Student: The target is a NusG-like N-terminal domain-containing protein from Phenylobacterium deserti: MPRPTRRKPATSTTPSLGTSSRPDWGLSMSESAWYAVRTATRRERKALQSLNEFGFTAFLPCETRWTHDRNGKDVAYSPLFPGYLFVLIRPSEIHDVLEIDGVHDFVRCIDGSGEAAPMPIPAKAILTIQAEERAGAYDRTKSKRRVYRPRKGDRVMVEAGTWLGFIGKVLATPRGERAHVMLEGPFGRGVTLNSDQLRAA

The starting design is an 87-residue minibinder: MSEEEEKILEEIVRMIFLFLIFMLIRAIERNNPEMQKLIFRFFMKMEGSSPEEIVEIFMELYEKMKERGDPEFVKMYEKFFEALKKR

What is the site like?

Tutor: It spans a target helix around Thr128, several strands and neighboring loops, mixing nonpolar and charged residues. The starting binder has no reliable pose. All structures and outcomes here are model predictions, untested by experiment.

Student: What does I28M+F43V do, in binder helices 1 and 2?

Tutor: Predicted binding is reduced. Neither version docks convincingly, so contacts cannot explain why.

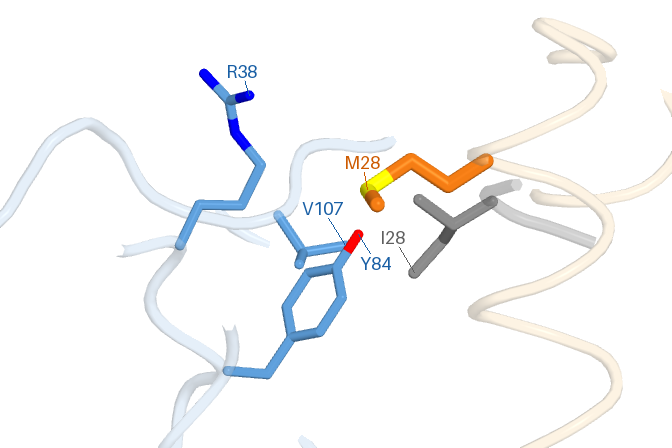
I28M near target Arg38, Tyr84 and Val107, with the old side chain gray, the new one orange and target residues blue. In every panel, a dashed line is a polar contact in that particular model; some don't hold up in repeat predictions, and the text doesn't count them.

Student: And K37Q+F43H, both in helix 2?

Tutor: The calculation disfavors it. A positive charge goes and a phenyl ring gives way to polar histidine, with the pose still uncertain.

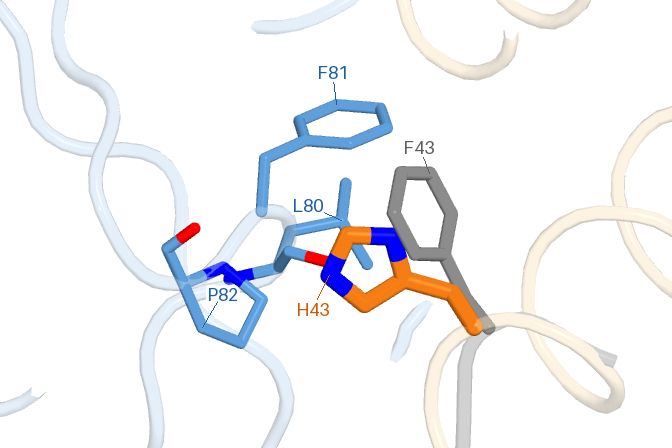
F43H near target Leu80, Phe81 and Pro82, with the old binder overlaid on the new pose.

Student: What about L24Q+R26E in helix 1?

Tutor: It is expected to reduce affinity. One position turns polar and the other reverses charge, but there is no trustworthy interface to interpret.

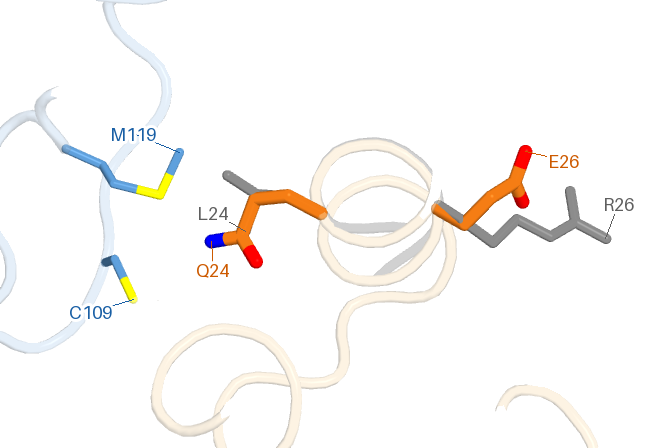
L24Q+R26E near target Cys109 and Met119, with the old binder overlaid on the new pose.

Student: How does F17S+F40Y fare?

Tutor: Predicted binding is reduced. Helix 1 loses a ring, helix 2 gains a hydroxyl, and docking stays unresolved. The starting design remains the baseline.

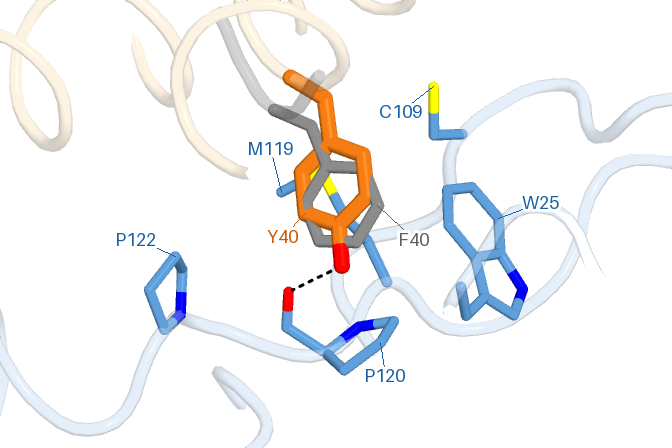
F40Y near target Trp25, Met119 and Pro120.

Student: And I21V+F40W?

Tutor: Predicted binding is greatly improved, and a definite pose appears. Binder Val21 rests against target Phe81. Binder Trp40 lies against target Trp25, Met119 and Pro120 and hydrogen-bonds to the Pro120 backbone. Tryptophan offers a broad ring with an NH donor that phenylalanine lacks, which may help, though the two mutations are not separated. Both enter the baseline.

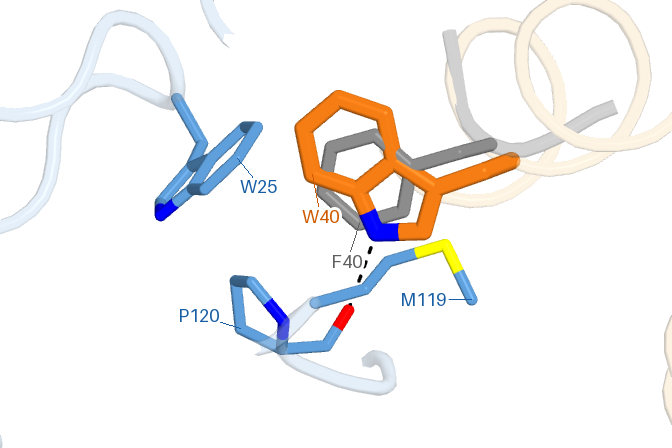
F40W with target Trp25, Met119 and Pro120.

Student: What happens with R14H+W40I?

Tutor: The calculation strongly disfavors it, and the pose becomes unreliable. In the baseline, binder Arg14 touches target Thr128 and forms a salt bridge with target Glu132. Histidine is shorter and mostly neutral, while isoleucine lacks tryptophan's ring and donor. Either change could be responsible.

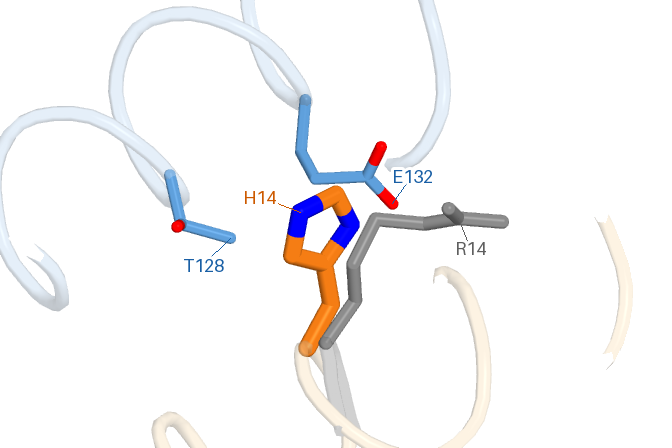
R14H overlaid on the baseline pose, with target Thr128 and Glu132.

Student: What about F22G+F43L?

Tutor: It is expected to enhance affinity greatly. Binder Phe22 contacts target Phe81, Gly161 and Thr162, whereas glycine only grazes Phe81. Binder Leu43 keeps target Pro122 but gives up Ala125. Meanwhile, binder Val21 gains target Phe86 and Ile129, binder Glu29 reaches target Tyr84, and binder Arg30 is no longer near the like-charged target Arg189. Removing bulk may let the helices seat better, despite some lost contacts. Both mutations carry forward.

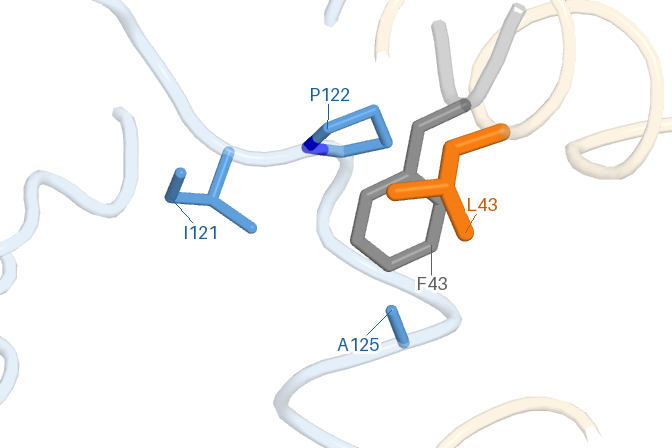
F43L with target Ile121, Pro122 and Ala125.

Student: And M15V+K37I?

Tutor: Predicted binding is reduced. Binder position 15 only brushes target Leu164 either way. Binder Lys37 touches target Cys109 and Ile110 and hydrogen-bonds to the Ile110 backbone, while isoleucine keeps only Cys109. Binder Gln36 also loses its bond to the target Arg108 backbone. These polar losses may explain the result.

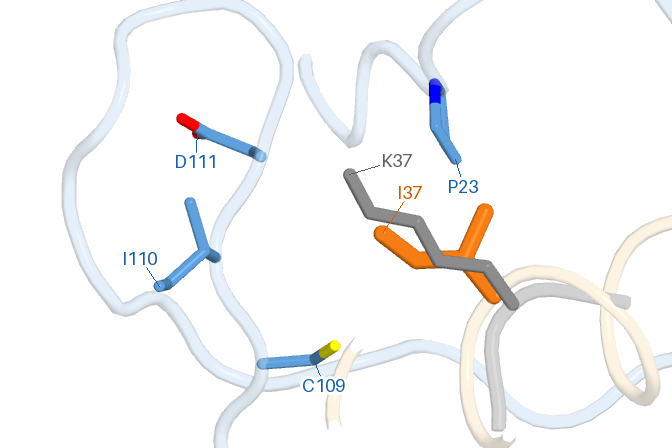
K37I with target Cys109, Ile110 and Asp111.

Student: How about M46D+R87K?

Tutor: It is expected to reduce affinity sharply. Binder position 46 hardly meets target Lys124 in either form, and terminal position 87 has no stable contact, so local contacts explain little. The pose shifts, separating binder Arg14 from target Thr128 and binder Phe17 from target Lys124. Aspartate, a poor helix former, may disturb helix 2.

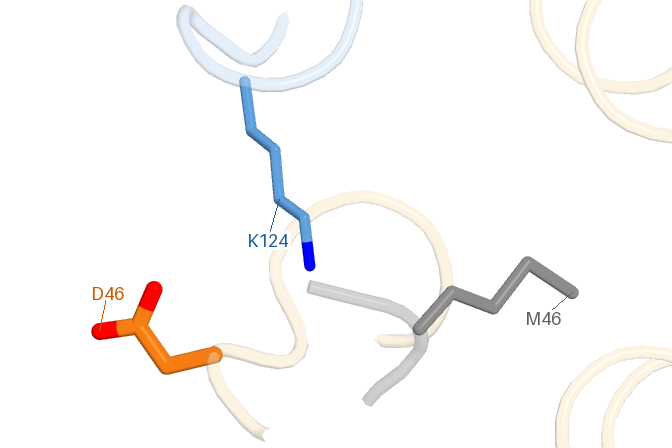
M46D near target Lys124, with the old binder overlaid on the new pose.

Student: What does I28Y do alone?

Tutor: The calculation favors it. Binder Ile28 touches only target Val107, whereas tyrosine also reaches Tyr84 and Arg108. Binder Glu29 gains a hydrogen bond to target Tyr84. The broad ring probably covers this patch more fully, and Tyr28 joins the baseline.

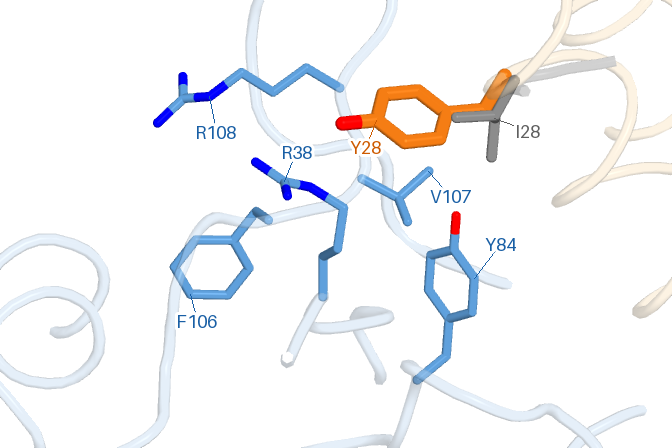
I28Y with target Tyr84, Val107 and Arg108.

Student: And M44A in helix 2?

Tutor: Predicted binding is essentially unchanged. Binder Met44 leans on target Pro122, which alanine scarcely reaches, and binder Glu29 loses its salt bridge with target Arg189. Both contacts appear dispensable here. The baseline stays.

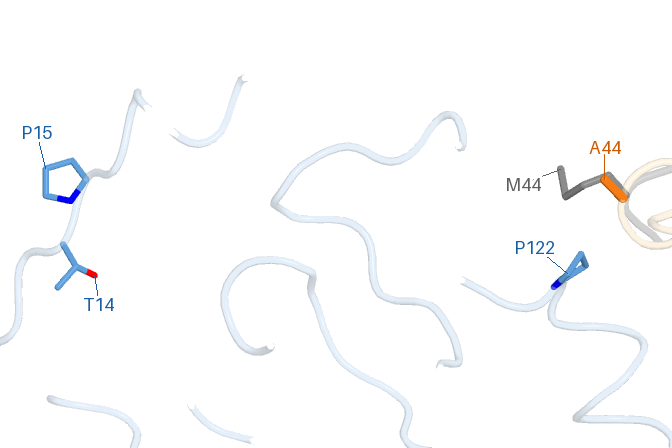
M44A near target Pro122.

Student: What about L18F in helix 1?

Tutor: The calculation is about neutral. Both side chains touch target Phe81 and Gly161, but phenylalanine trades target Ile129 for Leu80 and Tyr138. Binder Arg26 also loses target Trp163 and Phe187. Gains and losses may cancel, and Leu18 remains.

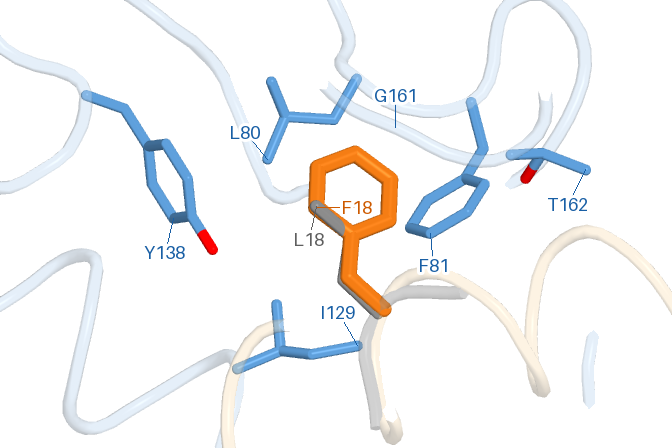
L18F with target Leu80, Phe81, Ile129, Tyr138 and Gly161.

Student: How does R30E+R87H fare?

Tutor: Expected affinity is much the same. Binder Arg30 lies against target Phe187 and hydrogen-bonds to the target Pro186 backbone, whereas glutamate forms a salt bridge with target Arg189. Binder Arg87, which bonds to the target Glu159 backbone in this baseline, loses that contact as histidine. The new charge pair may merely offset the losses, and neither mutation is kept.

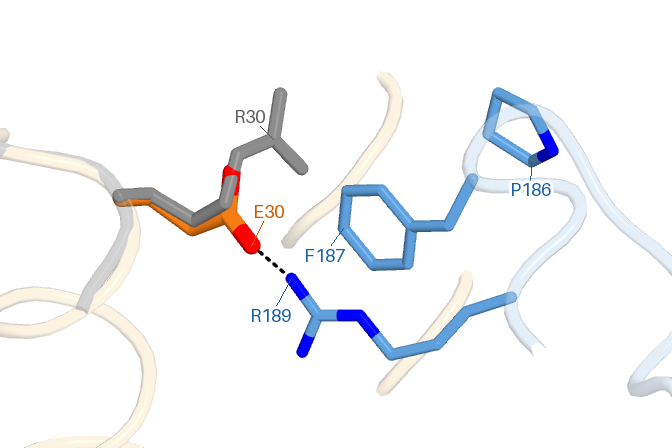
R30E with target Pro186, Phe187 and Arg189.

Student: And R41H+E72D?

Tutor: Predicted binding is about unchanged, so the baseline holds. Binder position 41 loses only a glancing contact with target Asp24. In helix 4, binder Asp72 touches target Pro186 and Phe187 as glutamate does, suggesting the shorter acid suffices.

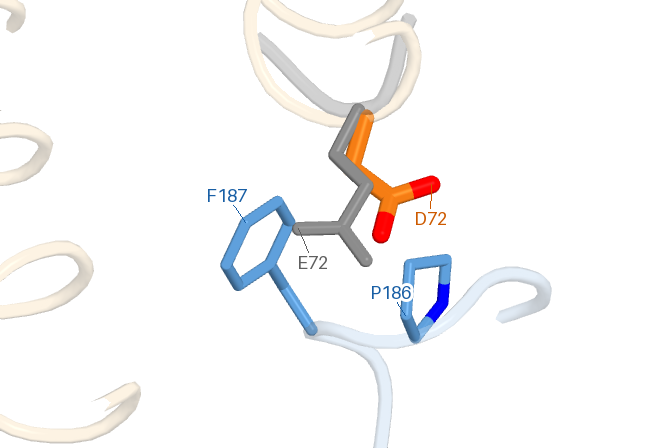
E72D with target Pro186 and Phe187.

Student: What about A83I in helix 4?

Tutor: No clear change in affinity is expected. Binder Ala83 touches target Leu164, but the larger isoleucine finds no lasting partner. This contact appears to matter little, and alanine stays.

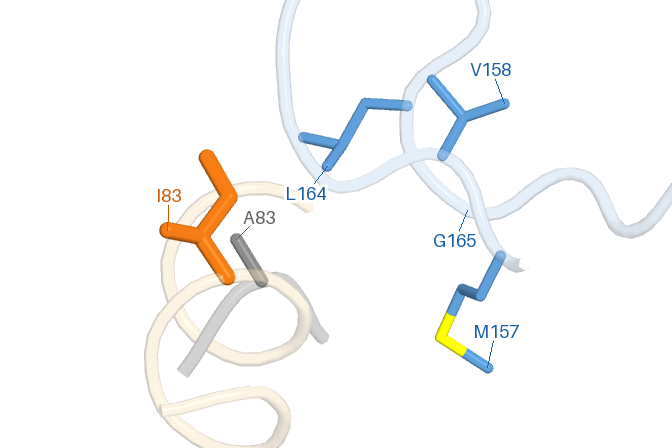
A83I near target Met157, Val158, Leu164 and Gly165.

Student: Which design comes out best overall?

Tutor: The one carrying I21V+F22G+I28Y+F40W+F43L, with a confident modelled interface and far better predicted binding than the start: MSEEEEKILEEIVRMIFLFLVGMLIRAYERNNPEMQKLIWRFLMKMEGSSPEEIVEIFMELYEKMKERGDPEFVKMYEKFFEALKKR

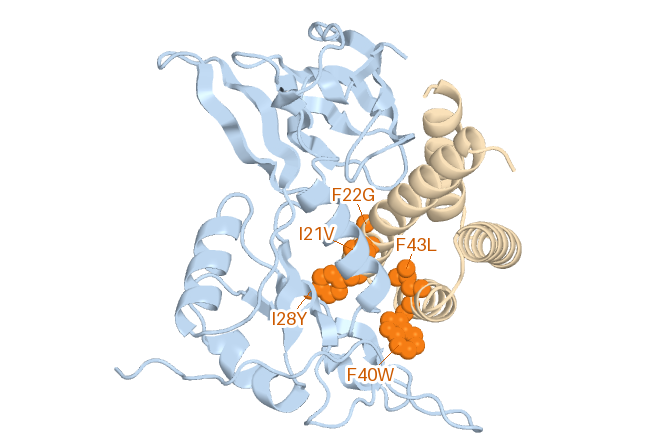
The final complex, with the target pale blue, the binder pale orange and side chains that differ from the start as orange spheres.

Student: So what does this target want from a binder?

Tutor: The predictions favor nonpolar side chains along helix 1, with binder Leu18 and Val21 against target Phe81 and Ile129, and an aromatic Tyr28 across target Tyr84, Val107 and Arg108. Tyr28 is the only gain isolated to one mutation. In pairs, they favor Val21 with Trp40, whose ring meets target Trp25 and Met119, and the smaller Gly22 with Leu43.

They also support keeping binder Arg14 opposite target Glu132, and binder Gln36 and Lys37 as hydrogen-bond partners for the target backbone. Helix 4 covers target Leu164, Phe166 and Phe187, and the substitutions at binder positions 18, 30, 41, 44, 72 and 83 are tolerated.

The calculation argues against restoring both phenylalanines at 22 and 43, and against R14H+W40I, M15V+K37I and M46D+R87K. Extra bulk is favored at 28, where it reaches more of the target, but brings no predicted gain at 18 or 83.